# A helical minibinder against a phage protein

The target, a phage protein or possibly one domain of it: MSQKKVFTSEQAKEIGRMLGVSWKKFDIEQFRMGLDVELEHGTCDSHTNVTGDDGFVTGKIALAHLNEFPDYYTRLEKMEEEAEAFWEGK

The starting design, a 70-residue minibinder: SPEEEQARFFIGFLERRGLHIIRAAFDQARGRGGSEEEARAAAQLARNNFEKTSRRTRLLFEQFLEEAAQ

Predicted complex (target, then binder):
């Protein structure tokens, strides 16, 4: 349980529309997962505000990753699960 | 071996992930009107944070590959 659910599907859809996402290359759920995941990296130096500015920057990061792999966040989750299982099984 | 291939893939995956995050920090600072110096500082902070938060996972796969090569 490494990520809290912060963005809704509706919020993800709106952010994607602002960024010009057509949803043809990857599922909206991948983008929503990406918003949650990347929010932590965008907030390391200051308090996060999820009202818009952080969502836009976070969305750009998620989009860059999903353009590399359309199932990027599924792959990331799998790899983190494998690493976590390894540490617990040591 | 399949395990070695997966470890190499994951190390590369983490590296590319870090580069995207670092670049985004630079671009965000510039988009807010920051100087190039301020953007480089933001990118360095993002790099430091990413390296810190990914360290255990990276070391796991690097250590596995090192032992497999022995």
């Amino acid at each position: 349980m490494s990520q809290k659910k912060v963005f809704t599907s509706e919020q993800a859809k709106e952010i994607g529309r602002m960024l010009g996402v057509s949803w043809k290359k990857f599922d909206i759920e991948q983008f929503r997962m990406g918003l949650d995941v990347e929010l932590e990296h965008g907030t390391c130096d200051s308090h996060t505000n999820v009202t818009g500015d952080d969502g836009f920057v976070t969305g750009k990061i998620a989009l860059a990753h999903l353009n590399e792999f359309p199932d990027y966040y599924t792959r990331l989750e799998k790899m983190e699960e494998e690493a976590e299982a390894f540490w617990e099984g040591k | 071996s399949p395990e070695e291939e997966q470890a190499r893939f994951f190390i590369g995956f983490l590296e590319r992930r870090g580069l995207h995050i670092i670049r985004a920090a630079f671009d965000q600072a510039r988009g807010r009107g920051g100087s190039e110096e301020e953007a480089r500082a933001a990118a360095q902070l993002a790099r430091n944070n990413f390296e810190k938060t990914s360290r255990r996972t990276r070391l796991l796969f690097e250590q596995f590959l090192e032992e497999a090569a022995q």

The site was largely helical. The binder's first helix ran from target Met79 and Glu82, past a patch around Phe69, Tyr72 and Leu76, and on by Glu38, His41 and His65 to Ile61 and Val57. Its second helix met Ala83, Phe86 and Trp87 near the target's C-terminus.

All structures and outcomes described here were predicted by a model, and none was measured in an experiment. Each step made one mutation in the best design so far and was compared with that design.

## Along the first helix and around target His41

Step 1 put tyrosine in place of Ile21 on the binder's first helix, and the variant ranked worse. The isoleucine had rested against target His41, whereas the tyrosine variant could not be placed on the target with confidence. A long, polar-tipped ring may have been too much for a space that suited a compact aliphatic group.

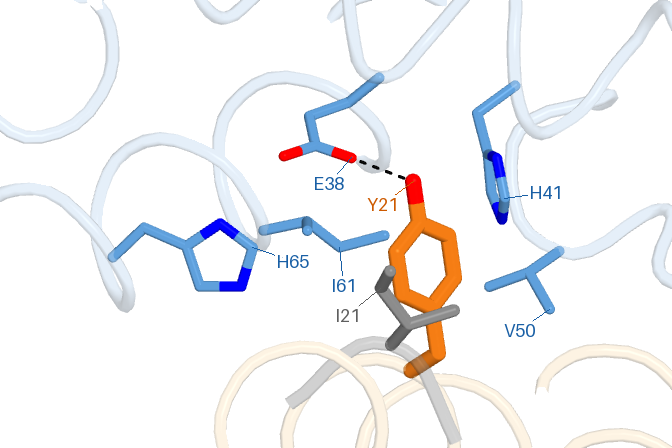
Tyrosine (orange) in place of binder Ile21 (gray), with target Glu38, His41, Val50, Ile61 and His65 in blue. Each close-up shows one of several predicted models, with close polar atoms joined by dashes; the text follows the consensus of the predictions, so the two can differ.

In step 2, leucine in place of Phe13 on the same helix was predicted to weaken binding greatly. The phenylalanine ring had sat among target Phe69, Tyr72, Arg75, Leu76 and Met79, and without it no reliable complex emerged. Leucine is also hydrophobic, so the pocket probably depended on the size and flat face of the ring as well.

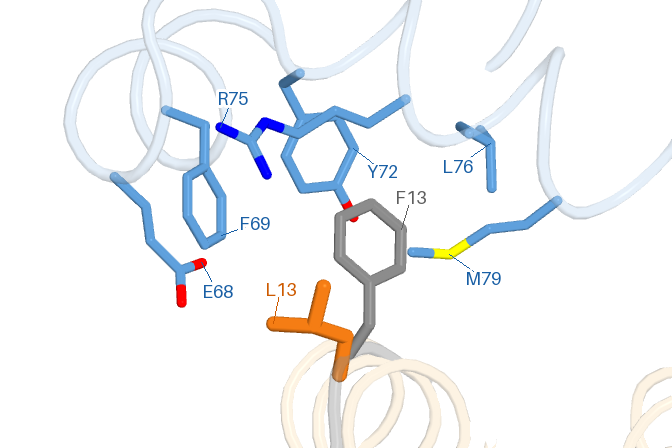
Leucine in place of binder Phe13, with the variant laid onto the earlier design's pose beside target Phe69, Tyr72, Arg75, Leu76 and Met79.

Methionine in place of binder Phe9, one turn earlier, ranked worse in step 3. Phe9 had leaned on Phe69 in a target loop, and the variant's position on the target was uncertain. A flexible thioether was presumably a poor substitute for one aromatic ring meeting another.

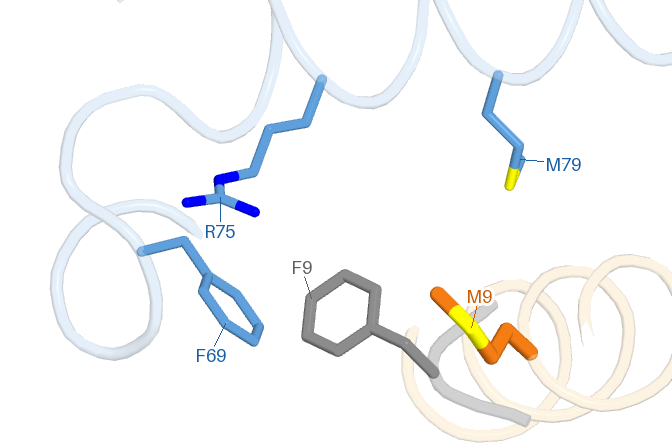
Methionine in place of binder Phe9, near target Phe69, Arg75 and Met79.

Step 4 moved to the second helix, where glutamine in place of Phe50 was predicted to impair binding. Phe50 had only grazed target His41, so its contacts did little to explain why the model lost confidence in the complex. The ring may have helped hold the binder's own helices together.

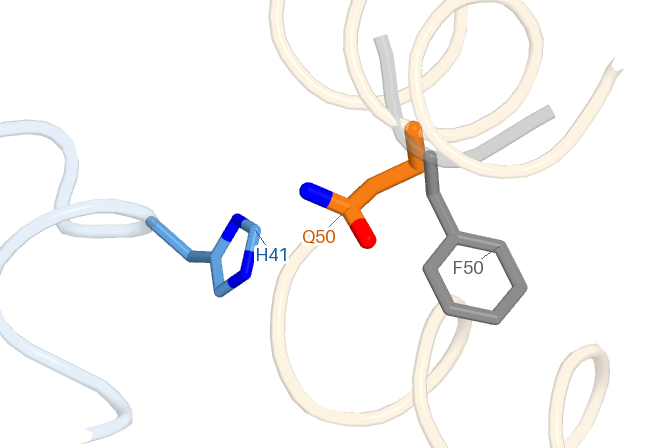
Glutamine in place of binder Phe50, with target His41.

With methionine in place of Ala24 on the first helix, step 5 left predicted binding about the same. Both side chains touched target Ile61, and the longer one found no new partner. There seemed to be room here but little reward for filling it, and the alanine stayed.

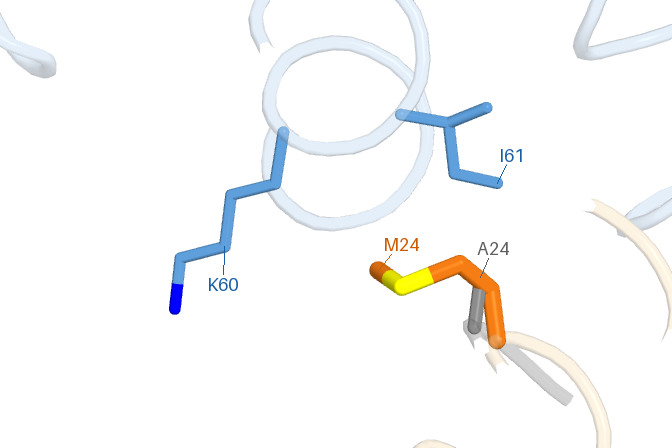
Methionine in place of binder Ala24, beside target Lys60 and Ile61.

Step 6, serine in place of Arg17 in the middle of the first helix, ranked worse. The arginine had formed a salt bridge with target Glu38 and a hydrogen bond with Tyr72, while lying against His65 and Leu76. Serine has neither the charge nor the reach for that arrangement, which likely explained why the variant had no dependable placement. The starting design remained the best design so far.

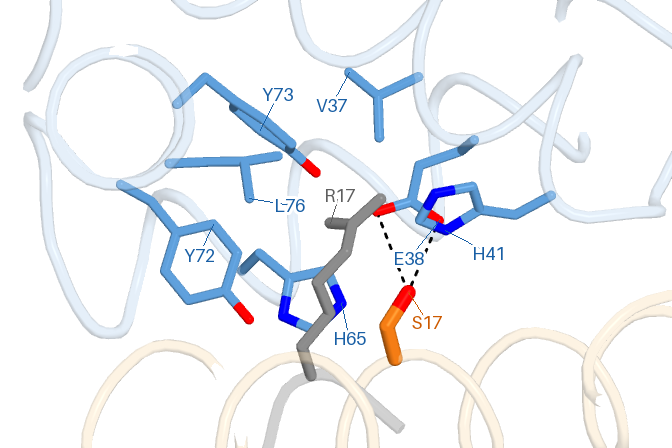
Serine in place of binder Arg17, among target Glu38, His41, His65, Tyr72 and Leu76.

## Facing target Met79, Glu38 and Trp87

In step 7, asparagine in place of Phe10 on the first helix was predicted to strengthen binding greatly. Asparagine kept the contact that phenylalanine had made with target Met79, and binder Phe61, on the second helix, gained one with target Glu82. One reading is that the bulky ring had crowded this spot, and a smaller, polar residue let the second helix settle closer. Asn10 was carried forward.

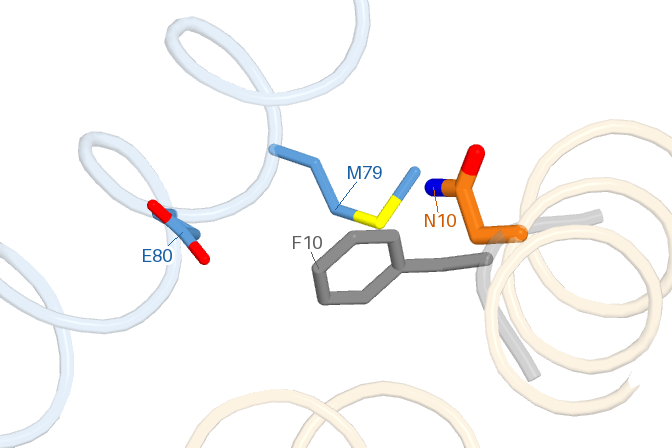
Asparagine in place of binder Phe10, next to target Met79 and Glu80.

Step 8 put aspartate in place of binder Arg17 and ranked far worse than the Asn10 design. In that design the arginine had paired with target Glu38, hydrogen-bonded to His65 and Tyr72, and touched Leu76. The aspartate variant gave no trustworthy complex, plausibly because it removed those interactions and pointed a negative charge toward Glu38.

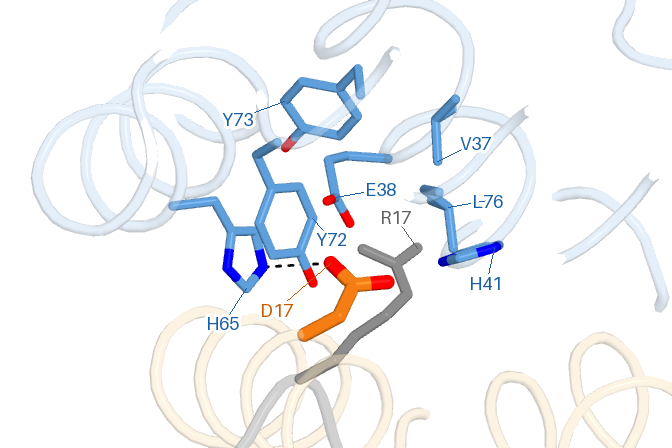
Aspartate in place of binder Arg17, with target Glu38, His65, Tyr72 and Leu76.

Arginine in place of Leu59 on the second helix made no appreciable difference to the ranking in step 9. The leucine had scarcely reached target Trp87, whereas the arginine lay against it, as arginines often do with indole rings. Elsewhere, binder His20 lost its hydrogen bond to target His65. The changes may have offset each other or simply mattered little, and the mutation was not kept.

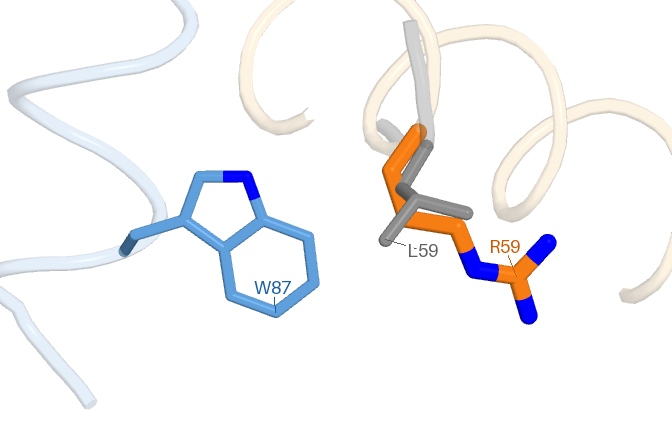
Arginine in place of binder Leu59, beside target Trp87.

Step 10, alanine in place of binder Arg17, was predicted to impair binding severely. A methyl group could not span the distance to target Glu38 or offer hydrogen bonds to His65 and Tyr72, and the binder's placement became unreliable. Since alanine favors helices and brings no repelling charge, the loss of the arginine's own interactions was the likeliest cause.

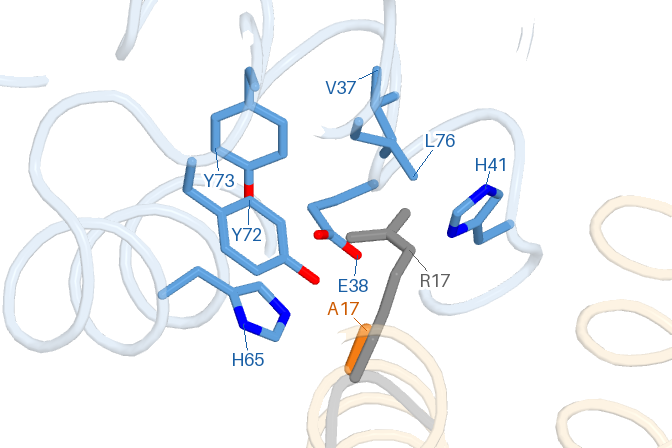
Alanine in place of binder Arg17, facing target Glu38, His65, Tyr72 and Leu76.

## From target Ala83 to the surroundings of Tyr72 and His65

The design ranked far worse in step 11, with tryptophan in place of Thr57 on the second helix. Threonine had fitted against target Met79 and Ala83; tryptophan kept Ala83 but traded Met79 for Glu80. Binder Leu60 shifted from target Glu82 to Trp87, and binder Phe64 reached target Phe86. Meanwhile, hydrogen bonds were lost between binder His20 and target His65 and, through the backbone, between binder Arg56 and target Trp87. The large indole appeared to have pushed the helices out of position, at a cost the new contacts did not repay.

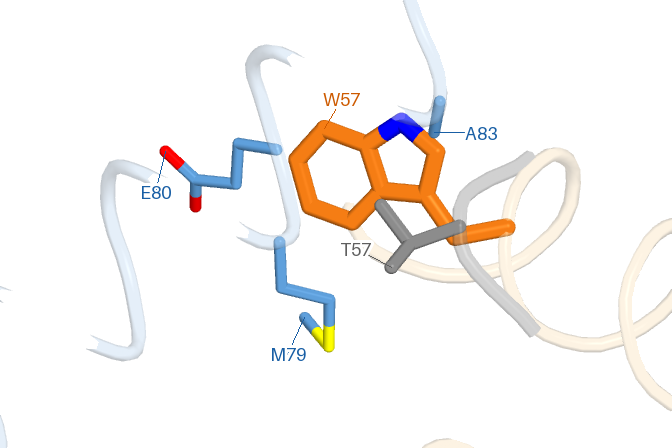
Tryptophan in place of binder Thr57, near target Met79, Glu80 and Ala83.

Step 12 put tyrosine in place of binder Arg17, and predicted binding weakened sharply. Although tyrosine is large and can donate a hydrogen bond, it cannot form the salt bridge to target Glu38, and no convincing complex was found. Taken with serine, aspartate and alanine, this suggested that the site called for length, flexibility and positive charge together.

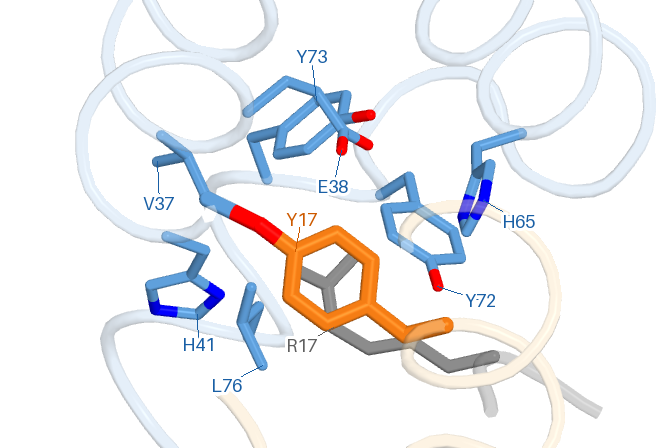
Tyrosine in place of binder Arg17, among target Glu38, His41, His65, Tyr72 and Leu76.

Tyrosine in place of binder Phe13, in step 13, ranked far worse. The mutation added only a hydroxyl to the ring lodged among target Phe69, Tyr72, Arg75, Leu76 and Met79, yet the model could no longer seat the binder with any certainty. The hydroxyl may have clashed or been buried without a partner. Together with the leucine result, this pointed to a pocket closely matched to phenylalanine. The best design so far still differed from the start only by Asn10.

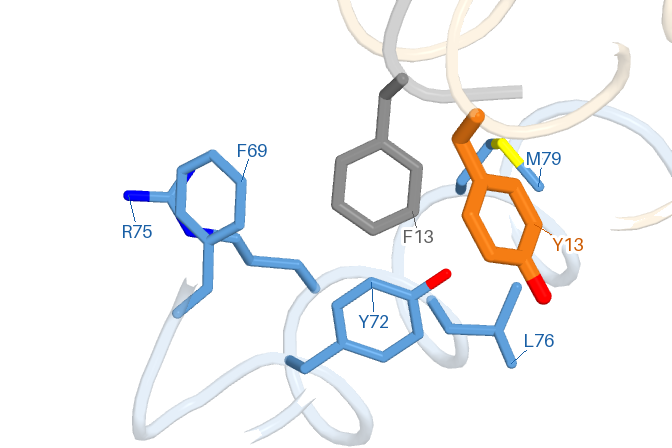
Tyrosine in place of binder Phe13, with target Phe69, Tyr72, Arg75, Leu76 and Met79.

In step 14, valine in place of His20 on the first helix was predicted to improve binding. The histidine had both touched target His65 and hydrogen-bonded to it, while valine kept only the close contact. That hydrogen bond was apparently dispensable: polar groups must give up water to pair, and a small hydrophobic side chain may have covered His65 at less cost. Val20 joined Asn10 in the best design so far.

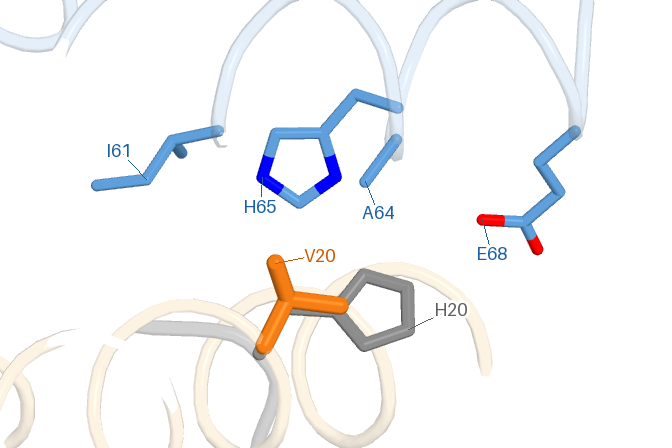
Valine in place of binder His20, beside target Ile61, Ala64, His65 and Glu68.

## The second helix against target Glu82 to Trp87

Step 15 put alanine in place of binder Leu60, and the variant ranked better. Leucine had contacted target Glu82, Ala83 and Phe86, whereas alanine nestled against Ala83, Phe86 and Trp87. Binder Asn10 gained a hydrogen bond to target Glu82, binder Arg56 a salt bridge with target Glu84, and binder Phe61 a contact with target Ala83, although binder Thr57 drew away from target Met79. The smaller side chain probably allowed the helices to approach more closely, bringing its neighbors within reach of new partners. Ala60 was kept.

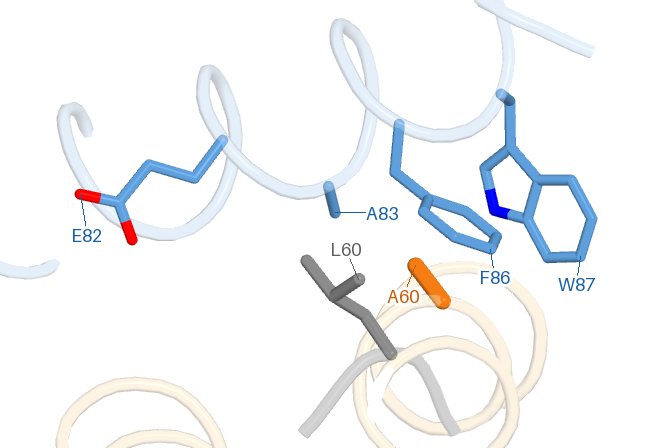
Alanine in place of binder Leu60, with target Glu82, Ala83, Phe86 and Trp87.

Predicted binding was essentially unchanged in step 16, with tyrosine in place of binder Phe61. The phenylalanine had lain against target Met79, Glu82 and Ala83. Tyrosine stayed on Met79 and formed hydrogen bonds to its backbone and to Glu82, while binder Arg32 gained a salt bridge with target Asp53. However, binder Asn10 lost its own hydrogen bond to target Glu82, so the mutation may largely have exchanged one polar interaction for another. Phe61 was retained.

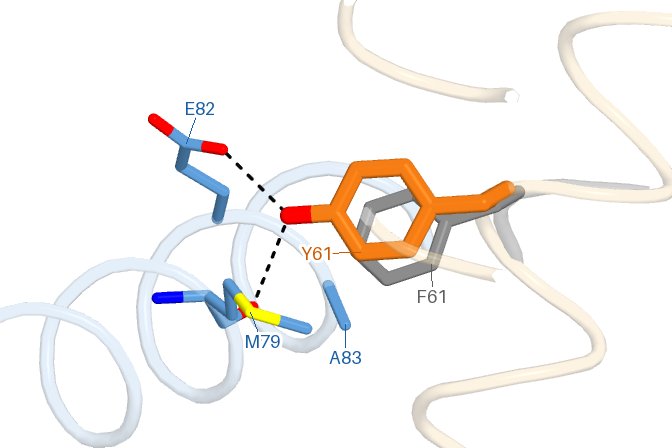
Tyrosine in place of binder Phe61, near target Met79, Glu82 and Ala83.

## The interface as a whole

The best design overall combined Asn10, Val20 and Ala60, and it ranked far better than the start, with a confidently predicted interface.

Its sequence: SPEEEQARFNIGFLERRGLVIIRAAFDQARGRGGSEEEARAAAQLARNNFEKTSRRTRLAFEQFLEEAAQ

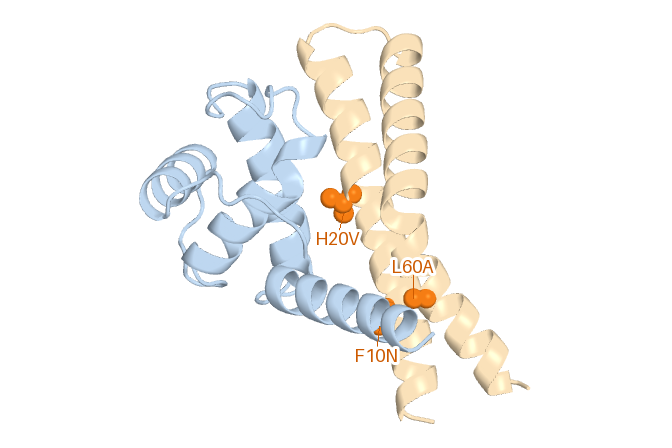
The whole final complex, with the target in pale blue, the binder in pale orange, and binder Asn10, Val20 and Ala60 as orange spheres.

Above all, the predictions favored a first helix anchored by Phe13 and Arg17. Binder position 13 called for an unsubstituted aromatic ring among target Phe69, Tyr72, Leu76 and Met79, with neither leucine nor tyrosine an adequate replacement. Position 17 called for a long, positive side chain able to reach target Glu38 and hydrogen-bond to His65 and Tyr72; every alternative tried there ranked worse. In support, binder Phe9, Ile21 and Phe50 were each preferred to the single substitute tested.

Around those anchors, the predictions favored modest side chains on the binder: a small polar one at 10 near target Met79 and Glu82, a compact hydrophobic one at 20 against target His65, and alanine at 60 against target Ala83, Phe86 and Trp87. They disfavored the large aromatic rings seen at binder positions 10, 21 and 57, and gave no clear reward for extra length or hydrogen bonding at 24, 59 or 61. The best predicted binding came from keeping the anchors intact and trimming the side chains at 10, 20 and 60.